The binder covers a mixed surface on tRNA-acetylating toxin 1 from Salmonella typhimurium: a helix bearing arginines and hydrophobic side chains, together with neighbouring strands and loops.

Target sequence: MGRVTAPEPLSAFHQVAEFVSGEAVLDDWLKQKGLKNQALGAARTFVVCKKDTKQVAGFYSLATGSVNHTEATGNLRRNMPDPIPVIILARLAVDLSFHGKGLGADLLHDAVLRCYRVAENIGVRAIMVHALTEEAKNFYIHHGFKSSQTQQRTLFLRLPQ

Starting binder, a three-helix minibinder of 63 residues: SVKERFLRALRRILRIRESGEGSEEELRRAILEALELVDFLSEEDEREAFREHREEEREWRRR

Backbone model:
């Protein structure tokens, strides 16, 4: 909290050039595609910055999608349309200099809360995430996501109706 | 205002889903805009916006 700003939408004023998370695919996307996707409305990226700067310390991206009942598990598909409308937490990354400080959990909490506040009124039923690694999968499970039985490292968090 | 922009995004979503008029891209943009704007609403504006939207939703379903 005192070390980073509140989450805000990615803009051209944010400094991303030095961002290094340990996952190059996420770093490259932020640097090369983030603003373009923001402008196109293809994804919505939210950033936190080092306090009193515009240097990005962490980010997550939201997109939309749908999930067939064959890909859904457990309670996710109960009383749901086919396909199930979802919000995709497409990306979540923290700069290496901020690792070990709980920032990843804080970003996830912000994303989940944001989705919770609007879920009923926008008609989405779950958050879906695809974990890049087993460590990431365990992170999402720890935070209440449930793994898919048919898709390696795909997880869901049901949103309220 | 932010509240008015938020409500317009919700109305766009409702129209697309209830009428079938509009594209998947238009729906996506409206959903993502609502997700961005919600953080800028006061608690009072958020409650009022959701109340107004639910009433509009009910009116659609009466048709």
């Amino acid at each position: 909290m005192g070390r980073v700003t509140a989450p805000e939408p990615l803009s051209a004023f944010h400094q991303v050039a030095e961002f290094v998370s340990g996952e190059a695919v996420l770093d490259d996307w932020l640097k090369q595609k983030g603003l373009k996707n923001q402008a196109l409305g293809a994804a919505r990226t939210f950033v936190v910055c080092k306090k009193d700067t515009k240097q990005v310390a962490g980010f997550y991206s939201l997109a939309t999608g749908s999930v067939n009942h064959t890909e859904a598990t457990g309670n996710l598909r109960r009383n749901m349309p086919d396909p199930i409308p979802v919000i995709i937490l497409a990306r979540l990354a923290v700069d290496l200099s901020f690792h070990g400080k709980g920032l990843g959990a804080d970003l996830l909490h912000d994303a989940v809360l944001r989705c919770y506040r609007v879920a009923e009124n926008i008609g989405v039923r779950a958050i879906m995430v695809h974990a890049l690694t087993e460590e990431a999968k365990n992170f999402y499970i720890h935070h209440g996501f449930k793994s898919s039985q048919t898709q390696q490292r795909t997880l869901f968090l049901r949103l309220p109706q | 205002s932010v509240k008015e922009r938020f409500l317009r995004a919700l109305r766009r979503i409702l129209r697309i889903r209830e009428s079938g008029e509009g594209s998947e891209e238009e729906l996506r943009r409206a959903i993502l805009e609502a997700l961005e704007l919600v953080d800028f609403l006061s608690e009072e504006d958020e409650r009022e916006a959701f109340r107004e939207h639910r009433e509009e939703e009910r009116e659609w379903r009466r048709r």

All structures and binding effects here are computed, not measured. Each design mutates the parent sequence, meaning the best binder so far.

Suppose Asp39 is changed to Gly. Does the design become a poorer binder?

Prediction: No, a far better one. Asp39, on binder helix 2, forms salt bridges with target Arg114 and Arg117, which glycine hardly reaches. Binder Glu36 gains a backbone hydrogen bond to target Arg114. Removing the side chain may let the helix settle more comfortably, though the contacts alone do not explain so large a gain. Gly39 is carried forward.

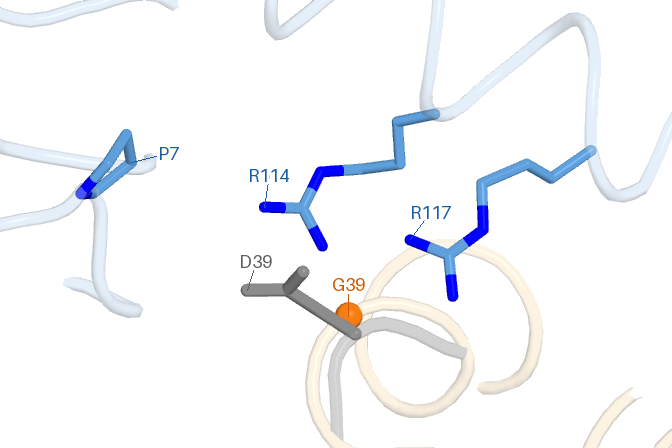
Asp39 to Gly beside target Pro7, Arg114 and Arg117, with the old residue gray, the new orange and the target blue. Only one of the repeated predictions is pictured each time, with dashes for its possible hydrogen bonds; some don't hold up in repeat predictions, and the text doesn't count them.

What does Val38 to Trp do to binding?

Prediction: Binding becomes far weaker. Valine rests against target Arg117 and Val118, with a backbone hydrogen bond to the former. Tryptophan also reaches target Leu113 and Arg114, but the backbone bonds from binder positions 36 and 38 disappear. Its bulk probably disturbs the close fit of helix 2.

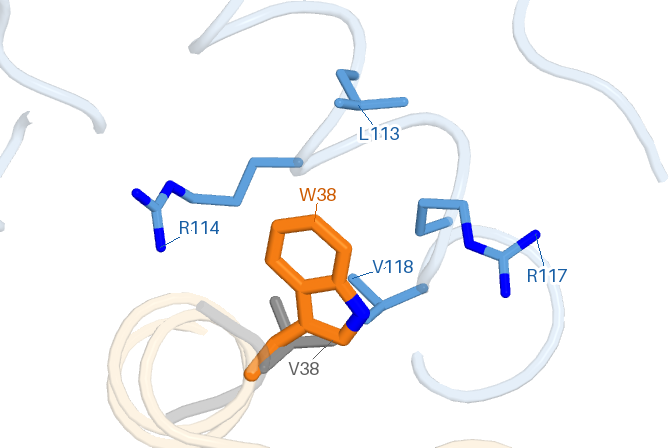
Val38 to Trp beside target Leu113, Arg114, Arg117 and Val118.

Do Arg17 to Glu, Ala34 to Ser and Phe50 to Ile together leave binding unchanged?

Prediction: No, binding goes down. On helix 1, Glu17 loses arginine's hydrogen bond to the backbone of target Ile122. On helix 3, Ile50 still meets target Asn121 but gives up the ring's contacts with Arg117 and Val118. Position 34 stays marginal. Either loss could be responsible.

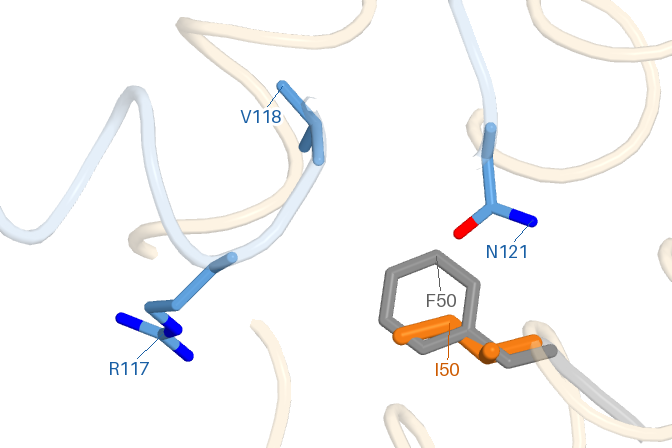
Phe50 to Ile beside target Arg117, Val118 and Asn121.

Suppose Leu32 is mutated to Thr. Is the binder poorer for it?

Prediction: Yes, it is poorer. Leucine, on helix 2, nestles among target Ala43, Arg44, Leu62, Ala63 and Thr64. The shorter, more polar threonine only grazes this patch, which suggests that filling it takes a longer hydrophobic side chain.

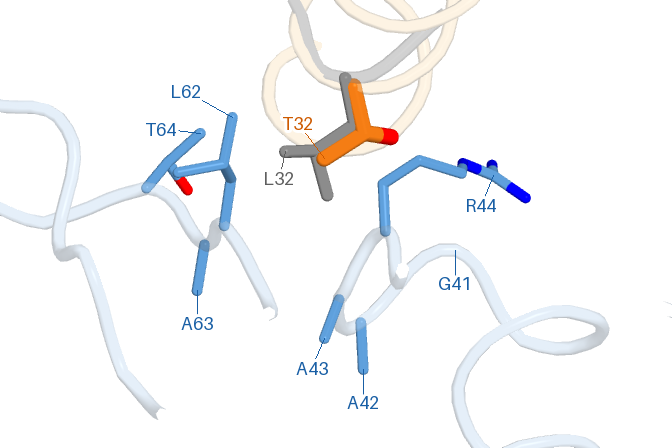
Leu32 to Thr beside target Ala43, Arg44, Leu62, Ala63 and Thr64.

What consequence do Glu57 to Lys and Trp60 to Phe have for binding?

Prediction: Binding becomes slightly stronger. On helix 3, Lys57 hydrogen-bonds to target Asn121, whereas glutamate has no lasting partner. Neither residue at position 60 engages the target steadily. The new bond may help, but the mutations are not tested separately. Both join the parent sequence.

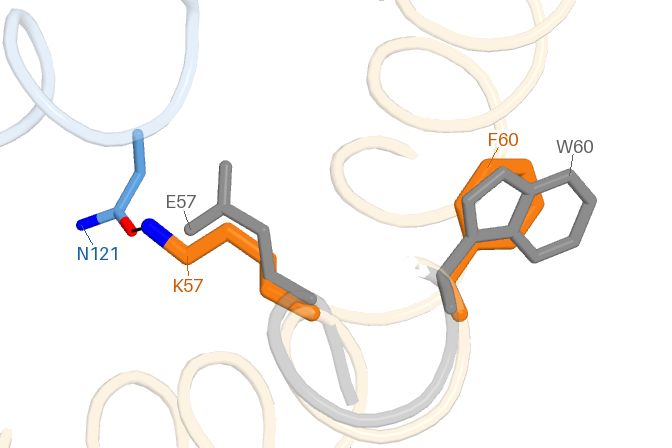
Glu57 to Lys and Trp60 to Phe, with target Asn121.

Is binding unchanged by Val38 to Ala, Glu46 to Met and His53 to Phe?

Prediction: No, it goes down. Ala38 keeps the backbone hydrogen bond but loses valine's packing against target Arg117 and Val118. On helix 3, neutral Met46 gives up the salt bridge to target Arg117, although binder Glu43 forms one instead. Phe53, like histidine, lies against target Asn121. The lost packing and the lost charge are both plausible causes.

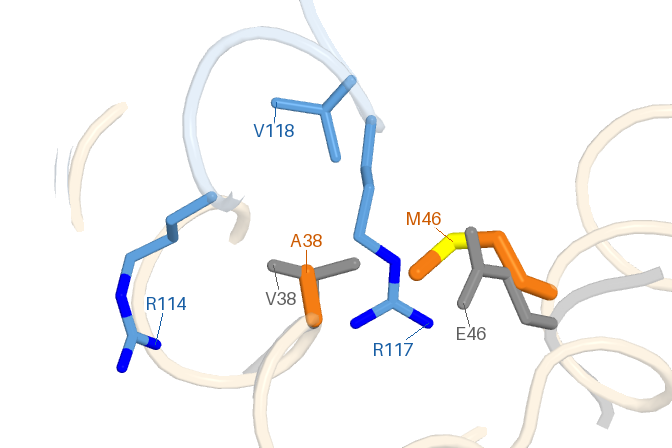
Val38 to Ala and Glu46 to Met beside target Arg114, Arg117 and Val118.

Suppose Arg29 to His and Glu46 to Ile are both present. Does the binder become poorer?

Prediction: Yes, it does. His29, on helix 2, keeps a hydrogen bond to the target backbone at Leu40 and adds one at Gly41. Ile46 loses the salt bridge to target Arg117, and binder Glu43 again steps in. Both designs that remove Glu46 fare worse, hinting that its charge matters, though neither isolates it.

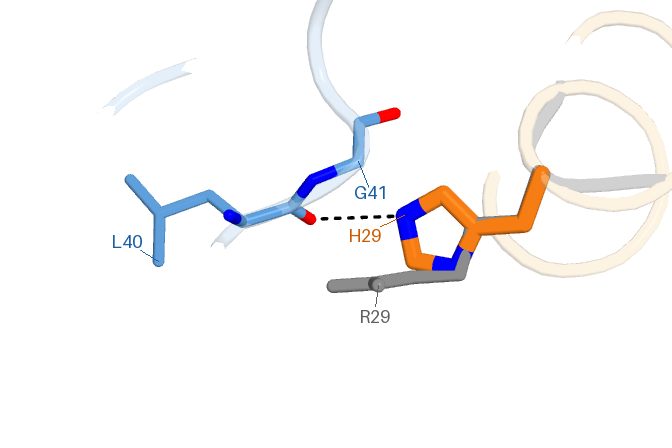
Arg29 to His beside target Leu40 and Gly41.

How does Arg28 to Met affect binding?

Prediction: Binding becomes slightly weaker. Methionine, early in helix 2, retains contact with target Thr64 and adds Ala42. Elsewhere, target Arg117 loses its hydrogen bond with binder Val38 and its salt bridge with binder Glu46, which may outweigh the local gain.

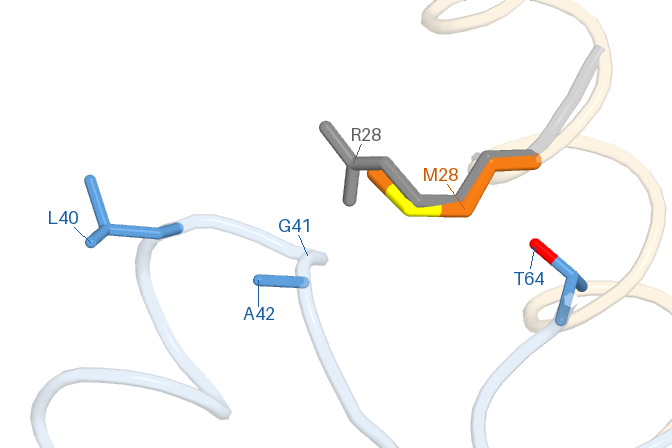
Arg28 to Met beside target Leu40, Gly41, Ala42 and Thr64.

Do Arg28 to His and Glu36 to Trp leave binding as it is?

Prediction: No, it falls sharply. His28 stays against target Thr64 and adds a hydrogen bond to it. Trp36 meets target Pro9, Gln38 and Arg44, but loses glutamate's contact with Phe46, salt bridge to Arg44 and backbone bond to Arg114. A poor fit of the large ring is plausible, though His28 may contribute.

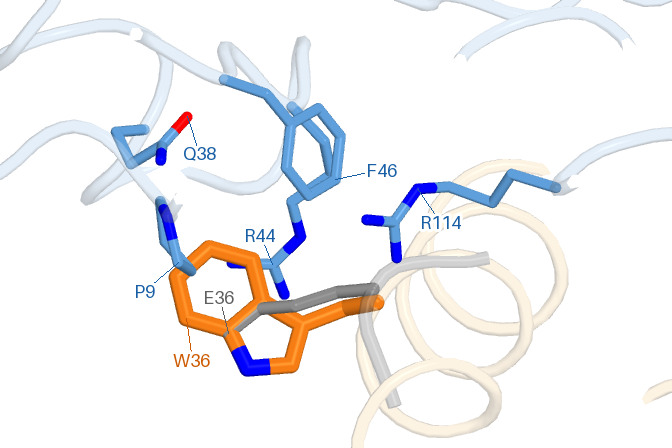
Glu36 to Trp beside target Pro9, Gln38, Arg44, Phe46 and Arg114.

Suppose Glu43 is changed to Pro. Does that make a poorer binder?

Prediction: No, it is about as good as before. Neither residue holds a lasting contact with the target. Proline often disrupts helices, but is probably tolerated here near the start of helix 3. The parent sequence keeps Glu43.

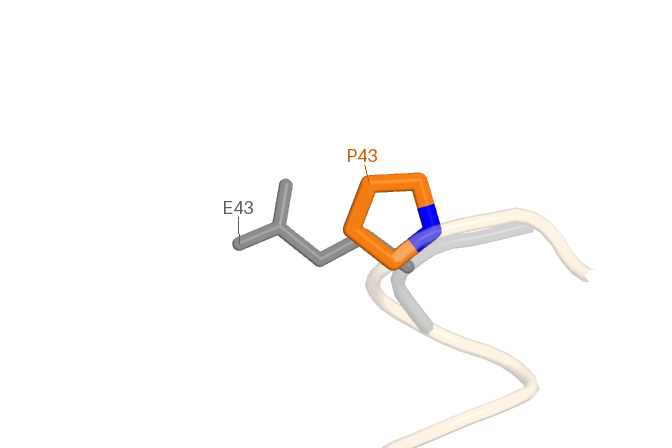
Glu43 to Pro, with no target residue near enough to draw.

What consequence does Glu36 to Met have for binding?

Prediction: Essentially none. Methionine preserves the packing against target Pro9, Arg44 and Phe46 and the backbone bond to Arg114, while binder Glu33 takes over the salt bridge to target Arg44. A flexible, unbranched shape may therefore matter more here than charge. The parent sequence keeps Glu36.

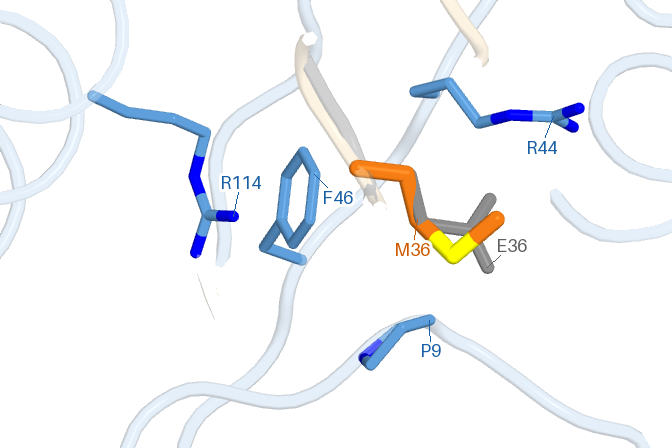
Glu36 to Met beside target Pro9, Arg44, Phe46 and Arg114.

Do Leu14 to Phe, Ser23 to Thr and Arg28 to Ser leave binding unchanged?

Prediction: No, it goes up slightly. Position 14, on helix 1, and position 23, in a loop, have no steady target partner before or after. Ser28 adds a hydrogen bond to target Thr64, and binder Phe50 gains packing against target Arg117 and Val118. His28 also bonds to that threonine in a design that fares far worse, so the bond alone guarantees nothing. No single mutation can be credited, and all three are carried forward.

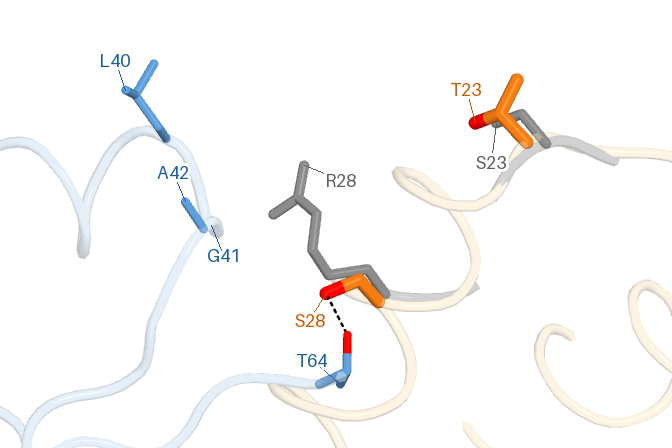
Arg28 to Ser and Ser23 to Thr, with target Leu40, Gly41, Ala42 and Thr64.

Suppose the binder carries Arg29 to Trp and Phe50 to His. Is it poorer?

Prediction: No, it is about as good. Trp29 extends the contact at target Gly41 to Leu40. His50 trades phenylalanine's packing for hydrogen bonds to target Asn121 and the backbone of Arg117. The mutations may each be neutral or may cancel out, and neither is kept.

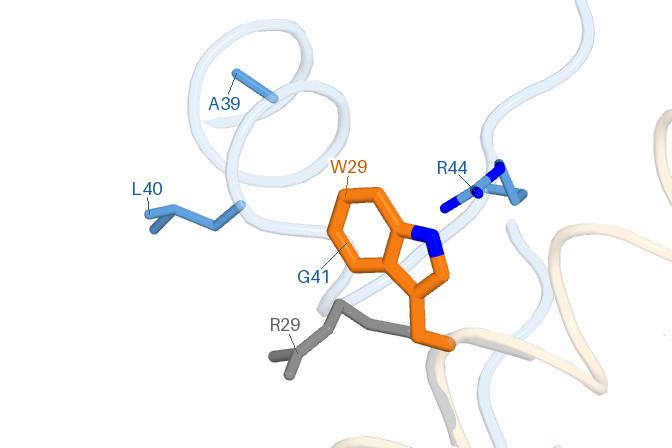
Arg29 to Trp beside target Ala39, Leu40, Gly41 and Arg44.

What do Glu33 to Val, Val38 to Leu and Phe50 to Glu do to binding?

Prediction: Binding becomes far weaker. In the parent sequence, Glu33 only brushes target Arg44, while Val38 and Phe50 both cover target Arg117 and Val118. The mutant cannot be placed reliably on the target, so its contacts offer no explanation. Extra bulk at 38 and a charge at 50 might disrupt that shared patch.

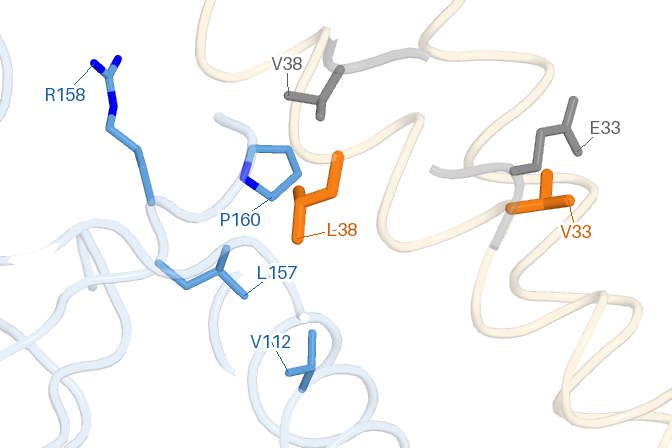
Val38 to Leu and Glu33 to Val, with the old binder overlaid on the new pose, near target Val112, Leu157, Arg158 and Pro160.

The best design overall combines Leu14 to Phe, Ser23 to Thr, Arg28 to Ser, Asp39 to Gly, Glu57 to Lys and Trp60 to Phe. It is predicted to bind far better than the starting binder. Its interface is modelled with confidence, although the Lys57 hydrogen bond is not among its final contacts.

Final sequence: SVKERFLRALRRIFRIRESGEGTEEELSRAILEALELVGFLSEEDEREAFREHREEKREFRRR

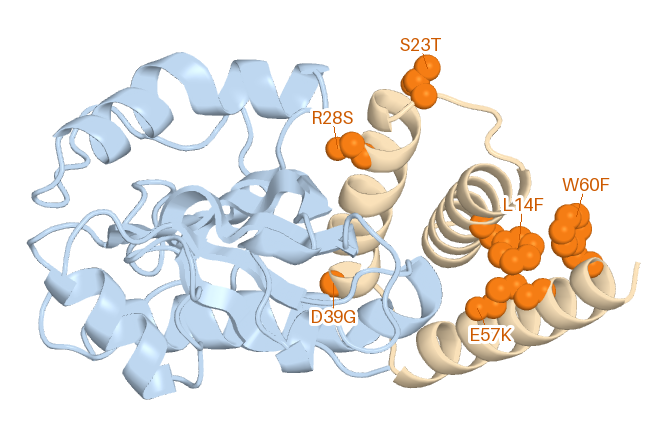
The final complex, with the target pale blue, the binder pale orange and the mutated side chains as orange spheres.

What does this target want from a binder?

The predictions favor a hydrophobic ridge on binder helix 2: Leu32 against the target's strands, Val38 against its helix, and Leu35, never mutated, between them. They favor glycine over aspartate at binder position 39, despite the lost salt bridges, and accept glutamate or methionine at 36. Around this core, they support an acidic Glu46 facing target Arg117, Arg17 reaching the target backbone, and a ring at 50, though this evidence comes from combined mutations. Serine suits position 28, more tentatively. They disfavor shrinking Leu32 to threonine and putting tryptophan at 38, and probably at 36 too.